Client: The target is a bacterial low molecular weight protein arginine phosphatase. Its site is largely loops, mixing exposed backbone and both kinds of charge with small greasy patches. How does a 93-residue minibinder cover those patches without stranding the polar groups?

The target sequence is: MELLRVLFVCTGNICRSPMAEGLARHHAVRRGIPLSCASAGVGARSDLPASENGVQALRAKGVDIAEHRSQRIDGAQIEWADLIVAMEEEHRLAVREIPESTGKSVVLLSEWAGERPLGPGITDPIGGSPAEYARTADEIEGYIKRALARL

The starting binder, our first baseline, is: MSEEEKEKLRRGIKTAIRYYNYLVEDPGFDLANPQDAFDIHELVLFSLYAPRGFEILGITKEELREMLKKMSAEEREEEYDRMIEIAKELVKQ

Here is the predicted structure of the unmutated complex.
């Protein structure tokens, strides 16, 4: 299998997509899958760390994202990606407005996992409790494991 | 507006308020900075209305940027308050 470049996309790039990036990188290494991961946000302010509750949720899983710095999605990142994975439908729609996305595969995380989306996607835990972040991290991890198993 | 649309907007209001409070408390954030003001207001609109926020308000991204440039930091905060109040009124109807 050739290297697969995956870009995870959410709104702010401080909660969901950094967790998805970290979990995907972690599990790909453990499975011997050649995956290169990045993340960005459609409304991101640049150069912020991941939310502390997100950092802690992943630390409980043995995954370290403390070095993450947020970035706004741009054409260069889209051109780099082989696959773009959105946390919600509105992220997919926002990506499609960027010209470089033409012809790129853009899927919801649930779709990448082989499941039919039943709602808008993964709820944003921003400003929520540690328990909210832990549940979001668990949901993302479940989808990541299933998606990697399908490669 | 359907009940499903109202419920989605209720979630959007919650998310928008959480993002605003999170970002304005960041030491590097400054509502007096025009780029910071635009960034946070754009994020609020996306949280409220997803991809159709500018269409729903009947303005362009450029128009919002120009509006905010003419405002003080206090007026920019008042504009955020107004965006939230409009959304809350839509949910009530």
């Amino acid at each position: 299998m050739e290297l697969l470049r995956v870009l995870f996309v959410c709104t702010g790039n401080i909660c969901r997509s950094p967790m998805a990036e970290g979990l995907a990188r972690h599990h790909a290494v453990r499975r011997g899958i050649p995956l290169s991961c990045a993340s960005a946000g459609v409304g991101a302010r640049s150069d912020l760390p991941a939310s502390e509750n997100g950092v802690q949720a992943l630390r409980a899983k043995g995954v370290d994202i403390a070095e993450h710095r947020s970035q706004r999605i741009d054409g260069a990142q889209i051109e780099w990606a082989d696959l773009i994975v959105a946390m919600e439908e509105e992220h997919r729609l926002a990506v499609r407005e960027i010209p470089e996305s033409t012809g790129k595969s853009v899927v919801l995380l649930s779709e990448w996992a082989g499941e039919r989306p039943l709602g808008p996607g993964i709820t944003d835990p921003i400003g929520g409790s540690p328990a909210e972040y832990a549940r979001t991290a668990d949901e993302i991890e479940g989808y990541i494991k299933r998606a990697l198993a399908r490669l | 507006m359907s009940e499903e649309e109202k419920e989605k907007l209720r979630r959007g209001i919650k998310t928008a308020i959480r993002y605003y409070n999170y970002l304005v408390e960041d030491p590097g954030f400054d509502l007096a900075n025009p780029q910071d003001a635009f960034d946070i207001h754009e994020l609020v609109l996306f949280s409220l209305y997803a991809p159709r926020g500018f269409e729903i308000l009947g303005i362009t991204k450029e128009e919002l940027r120009e509006m905010l440039k003419k405002m003080s930091a206090e007026e920019r905060e008042e504009e955020y308050d107004r965006m939230i109040e409009i959304a809350k009124e839509l949910v009530k109807q």

Consultant: Take it step by step. Every structure and outcome here comes from a predictive model, with no binding measured.

Client: The binder's glutamate 42 goes to arginine and leucine 43 to asparagine. Glu42 pairs with target Arg72, and Leu43 rests on target Gly43. Is binding up, down or flat?

Consultant: Far down, by prediction, with no reliable placement of the binder. Facing arginine with arginine and making a greasy contact polar could both hurt.

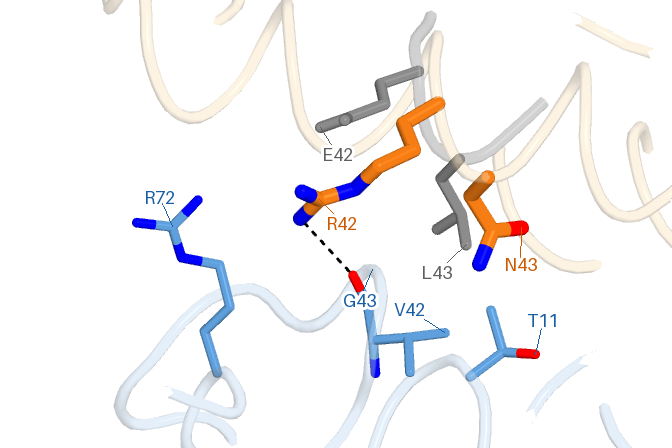
Glutamate 42 to arginine and leucine 43 to asparagine near target Gly43 and Arg72, with old side chains gray, new ones orange and target residues blue. Throughout, dashed lines are the polar contacts of just the one model drawn; the discussion ignores those that don't recur across predictions.

Client: Take leucine 23 to phenylalanine and alanine 73 to glutamate. Leu23 grazes target Arg45 and Leu48; Ala73 has no lasting contact. How does this compare with the baseline?

Consultant: It is predicted to bind more tightly, and both substitutions are kept. Phe23 settles against target Ile14 and Leu48, while Glu73 stays clear. The larger ring probably fills that hydrophobic patch better, though it is not tested alone.

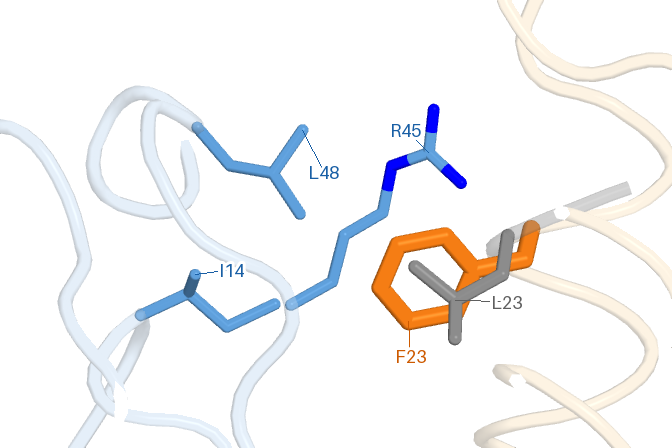
Leucine 23 to phenylalanine, with target Ile14, Arg45 and Leu48.

Client: Now isoleucine 17 to lysine, serine 47 to glutamate and alanine 50 to glycine. Only Ala50 has a steady contact, with target Glu90. My colleague expects poorer binding. Is that so?

Consultant: No, modelled binding is stronger, and this becomes the baseline. Glu47 hydrogen-bonds to target Thr11, Gly50 only skims Glu90, and Lys17 stays clear. The new bond may outweigh Glu47's closeness to the target's acidic Asp124.

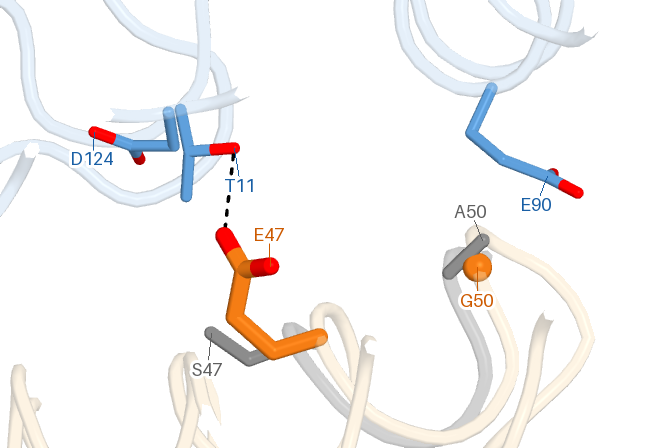
Serine 47 to glutamate and alanine 50 to glycine, with target Thr11, Glu90 and Asp124.

Client: Try threonine 15 to serine, tyrosine 19 to phenylalanine and tyrosine 22 to histidine. On the target, Thr15 touches Asp124, Tyr19 hydrogen-bonds to Asp124 and contacts Gly12 and Ile126, and Tyr22 covers Ile14 and Ile126. Does this outperform the baseline?

Consultant: No, it is predicted to underperform badly. Phe19 still packs but has no hydroxyl for Asp124, Ser15 hardly reaches that residue, and His22 loses Ile14. Polar and greasy losses probably add up.

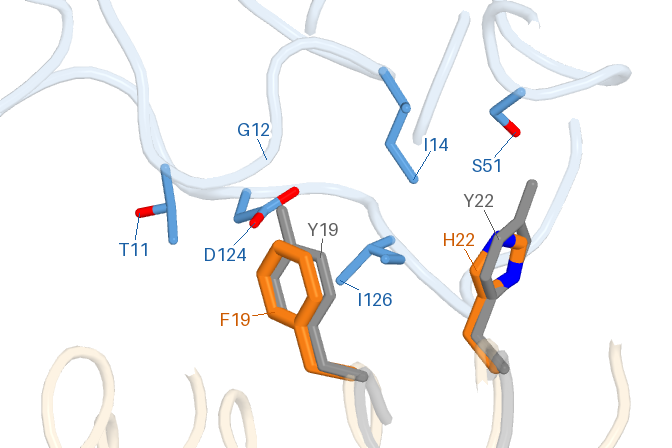
Tyrosine 19 to phenylalanine and tyrosine 22 to histidine, with target Ile14, Asp124 and Ile126.

Client: Consider aspartate 36 to isoleucine, glutamate 42 to tyrosine and glutamate 47 to serine. The old acids engage target Arg45, Arg72 and Thr11, respectively. Up, down or flat?

Consultant: Down, in the model. Ile36 leans on Arg45, Tyr42 on target Gly43, and Ser47 lets go. Packing seems a poor trade for those polar links, even though binder Asp39 picks up Arg72.

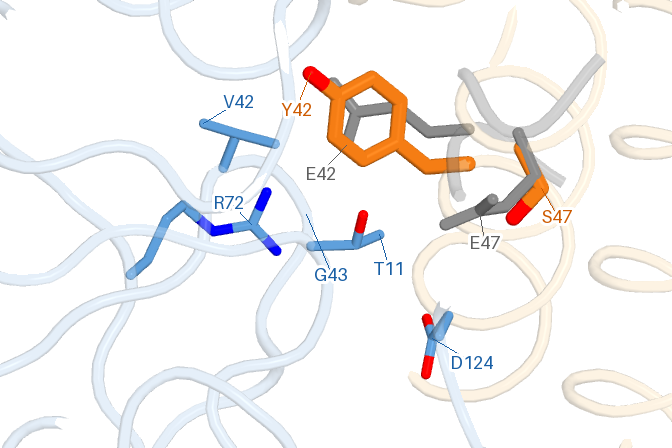
Glutamate 42 to tyrosine and glutamate 47 to serine, with target Thr11, Gly43 and Arg72.

Client: How about lysine 8 to arginine and phenylalanine 29 to tyrosine? Lys8 forms a salt bridge with target Glu90, and Phe29 lies against target Arg45.

Consultant: Predicted binding is weaker. Both new residues keep those partners, so their contacts do not explain it, although binder Phe23 and Asp39 stop packing against Arg45.

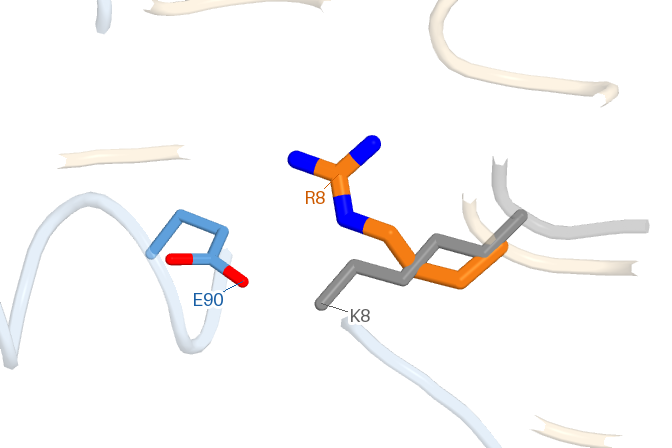
Lysine 8 to arginine, with target Glu90.

Client: My colleague doubts lysine 8 to proline with glutamate 47 to leucine, replacing the partners of target Glu90 and Thr11. Is binding poorer?

Consultant: Yes, much poorer by prediction. Pro8 loses Glu90, and Leu47 merely brushes Thr11. Neither can replace the polar link, and proline may also disturb the first helix.

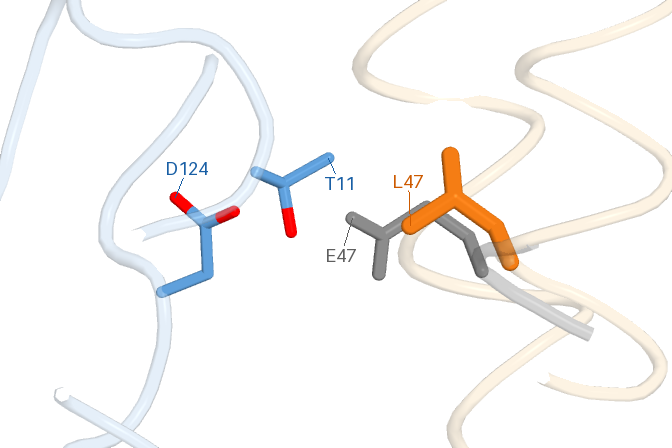
Glutamate 47 to leucine, with target Thr11 and Asp124.

Client: Take tyrosine 19 to arginine and phenylalanine 23 to leucine. Tyr19 bonds to target Asp124; Phe23 currently contacts target Arg45 and Leu48. Does this beat the baseline?

Consultant: No, computed binding falls far short. Arg19 forms a salt bridge with Asp124 but sits near target Arg16, and Leu23 loses contact. Repulsion and lost ring packing may outweigh the new pairing.

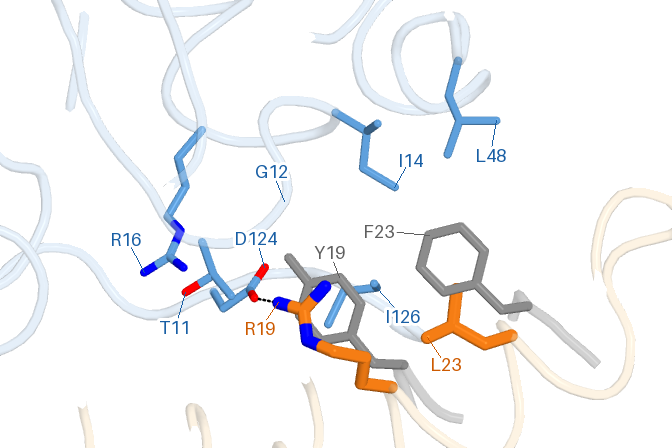
Tyrosine 19 to arginine and phenylalanine 23 to leucine, with target Arg16, Leu48 and Asp124.

Client: Now proline 27 to leucine and proline 51 to histidine. Pro27 has no steady partner, and Pro51 rests on target Leu93 and Ala94. Which way does binding go?

Consultant: Up, as modelled, and both join the baseline. His51 keeps that packing, reaches target Glu97, and hydrogen-bonds to target Glu90 through side chain and backbone. Leu27 grazes target Leu48. Unlike proline, histidine can donate hydrogen bonds, which plausibly suits this acidic helix.

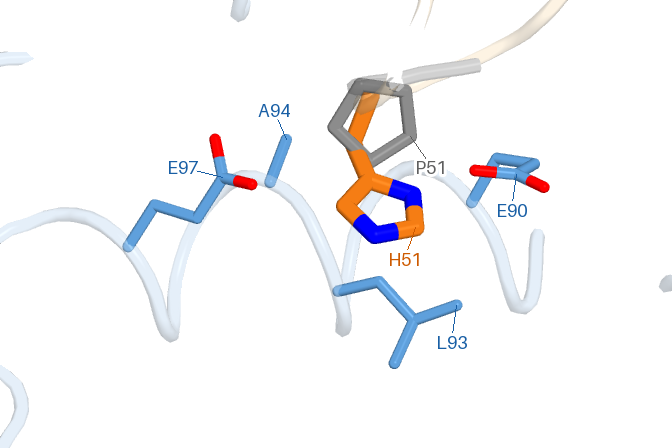
Proline 51 to histidine, with target Glu90, Leu93, Ala94 and Glu97.

Client: Describe tyrosine 19 to asparagine, tyrosine 22 to threonine and glutamate 42 to tyrosine. The old rings cover target Ile126, and Glu42 pairs with target Arg72.

Consultant: Expected binding is far weaker, and the model finds no convincing arrangement. Small polar residues probably cannot cover the patch, and Tyr42 lacks the charge for Arg72.

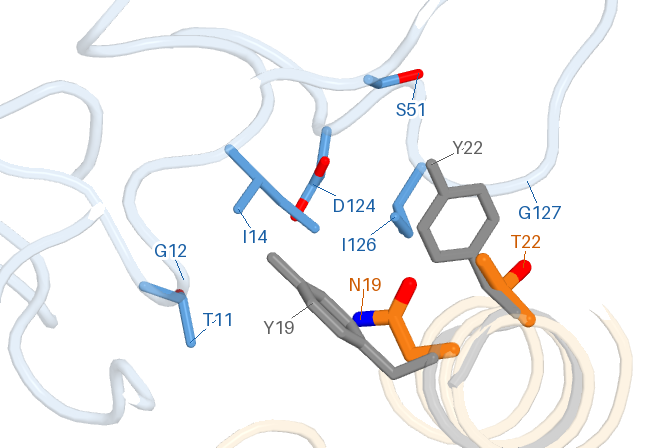
Tyrosine 19 to asparagine and tyrosine 22 to threonine, laid onto the earlier design's pose, with target Ile14, Asp124 and Ile126.

Client: Next, tyrosine 22 to serine and phenylalanine 23 to aspartate. Between them, the rings cover target Ile14, Leu48 and Ile126. Is my colleague justified in expecting poorer binding?

Consultant: Yes, the predicted drop is large. Neither new residue holds a contact, and binder Arg11 finding target Glu88 does not compensate. That greasy surface seems to need bulky cover.

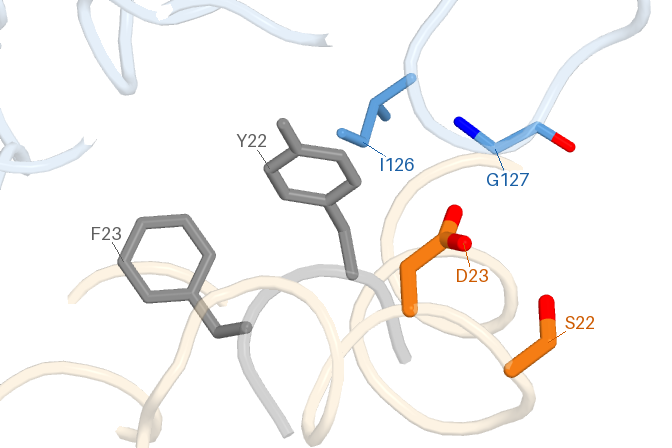
Tyrosine 22 to serine and phenylalanine 23 to aspartate, with the old binder laid onto the new pose, near target Ile126 and Gly127.

Client: Take leucine 27 to isoleucine and phenylalanine 46 to tyrosine. Leu27 skims target Leu48; Phe46 nestles among target Thr11, Val42, Glu90, His91 and Ala94. Does this outperform the baseline?

Consultant: No, it underperforms in the model. Ile27 packs against Leu48, but Tyr46 retains only Thr11 and Val42. The pocket may lack room for a hydroxyl.

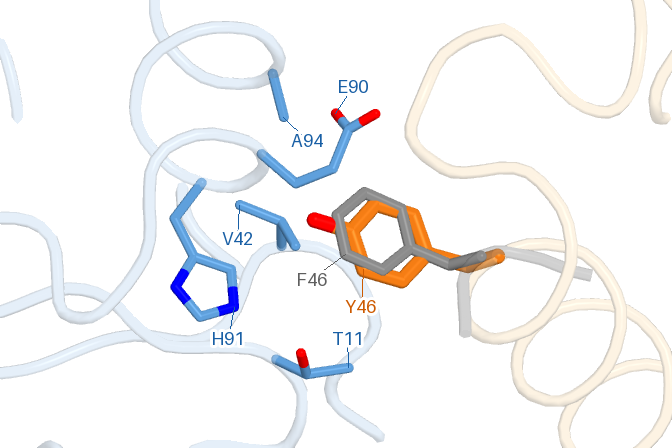
Phenylalanine 46 to tyrosine, with target Thr11, Val42, Glu90, His91 and Ala94.

Client: Consider lysine 8 to proline and phenylalanine 29 to glutamate. Lys8 pairs with target Glu90; Phe29 now spans target Arg45 and Leu48. Up, down or flat?

Consultant: Down, by prediction. Pro8 again loses Glu90. Glu29 pairs with Arg45 but leaves Leu48, and binder Asp39 loses its own bridge to Arg45, so the new acid may simply displace another.

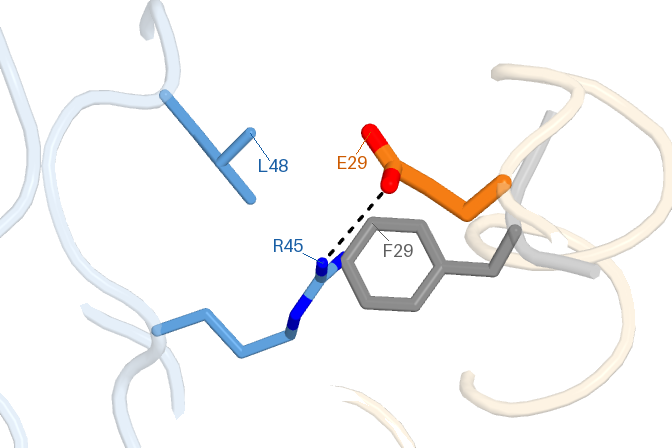
Phenylalanine 29 to glutamate, with target Arg45 and Leu48.

Client: How do arginine 11 to tyrosine, arginine 18 to leucine and tyrosine 19 to histidine compare? On the target, Arg11 grazes Pro120, Arg18 bonds to Ile126's backbone and pairs with Glu132, and Tyr19 contacts Thr11, Asp124 and Ile126.

Consultant: Modelled binding is weaker. Tyr11 meets target Thr123, and His19 keeps the Asp124 hydrogen bond but packs only on Ile126. Leu18 forfeits arginine's polar links, which probably contributes.

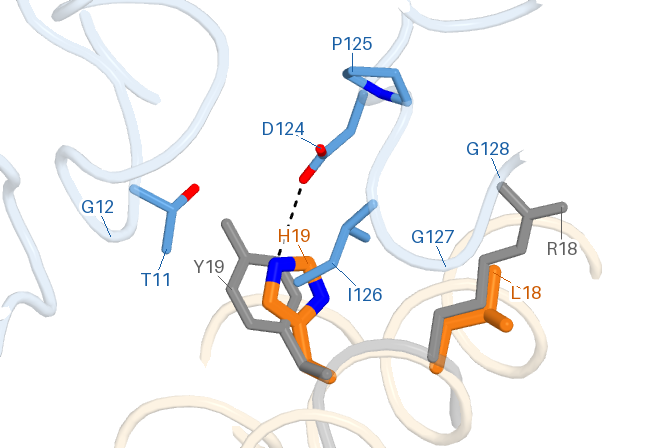
Arginine 18 to leucine and tyrosine 19 to histidine, with target Asp124, Ile126 and Gly127.

Client: Try tyrosine 22 to leucine and histidine 51 to asparagine. Tyr22 covers target Ile14 and Ile126; His51 grips the target helix bearing Glu90. Is binding poorer, as my colleague suspects?

Consultant: Yes, far poorer in the prediction. Leu22 scarcely reaches either isoleucine, suggesting that greasiness alone is insufficient. Asn51 keeps the backbone bond to Glu90 but loses the side-chain bond and target Glu97.

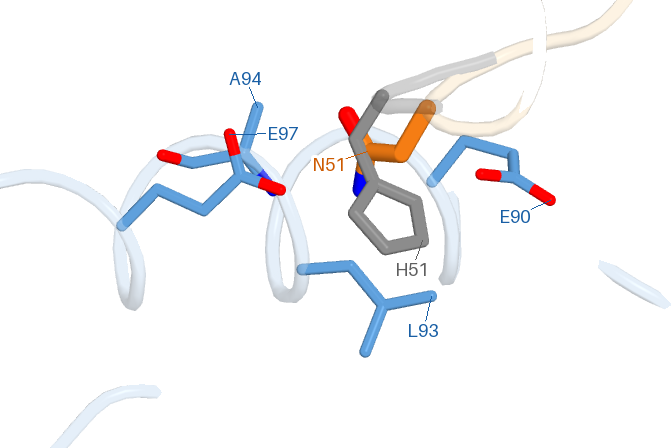
Histidine 51 to asparagine, with target Glu90, Leu93, Ala94 and Glu97.

Client: Take arginine 18 to glutamate, tyrosine 19 to leucine and aspartate 39 to asparagine. The old residues engage target Glu132, Asp124 and Arg45, respectively. Does this beat the baseline?

Consultant: No, it is predicted to fare far worse, with no trustworthy binding position. Charge reversal near Glu132, a missing hydroxyl and a neutralized acid could all contribute.

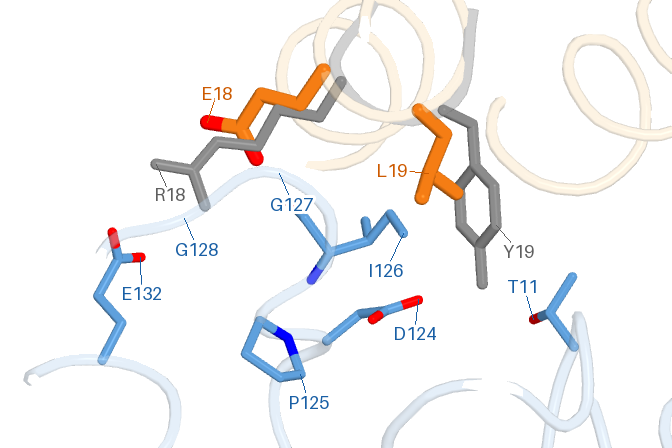
Arginine 18 to glutamate and tyrosine 19 to leucine, laid onto the earlier design's pose, with target Asp124, Ile126 and Glu132.

Client: Which design comes out best, and what does this target want?

Consultant: The baseline from step nine, carrying Lys17, Phe23, Leu27, Glu47, Gly50, His51 and Glu73. It is predicted to bind far better than the start, with a confidently modelled interface.

Its sequence is: MSEEEKEKLRRGIKTAKRYYNYFVEDLGFDLANPQDAFDIHELVLFELYGHRGFEILGITKEELREMLKKMSEEEREEEYDRMIEIAKELVKQ

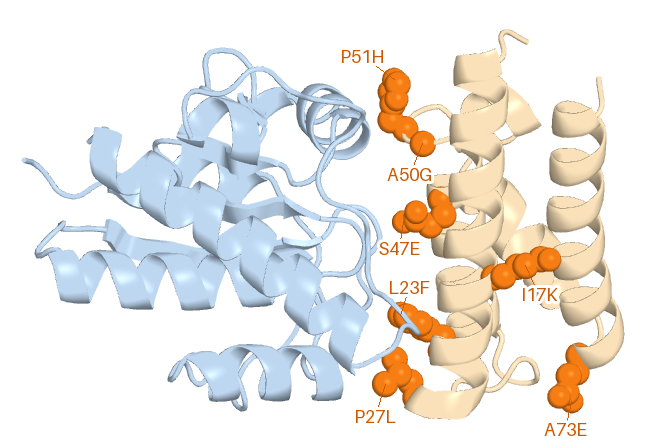
The whole final complex, with the target pale blue, the binder pale orange and side chains that differ from the start as orange spheres.

Consultant: Substitutions come in groups, so individual roles remain inferences. The predictions favor aromatic cover: binder Tyr22, Phe23 and Phe29 over target Ile14, Leu48 and Ile126, and Phe46 between target Val42 and His91. Binder Tyr19 offers both a ring for packing and a hydroxyl for target Asp124.

Around that core, they favor binder Lys8 and His51 at target Glu90, Arg18 at target Glu132 and the Ile126 backbone, and Glu47 at target Thr11. Acids at binder positions 36, 39 and 42 match target Arg45 and Arg72. They disfavor shrinking the rings, adding a hydroxyl at 29 or 46, putting proline at 8, and removing or reversing the paired charges.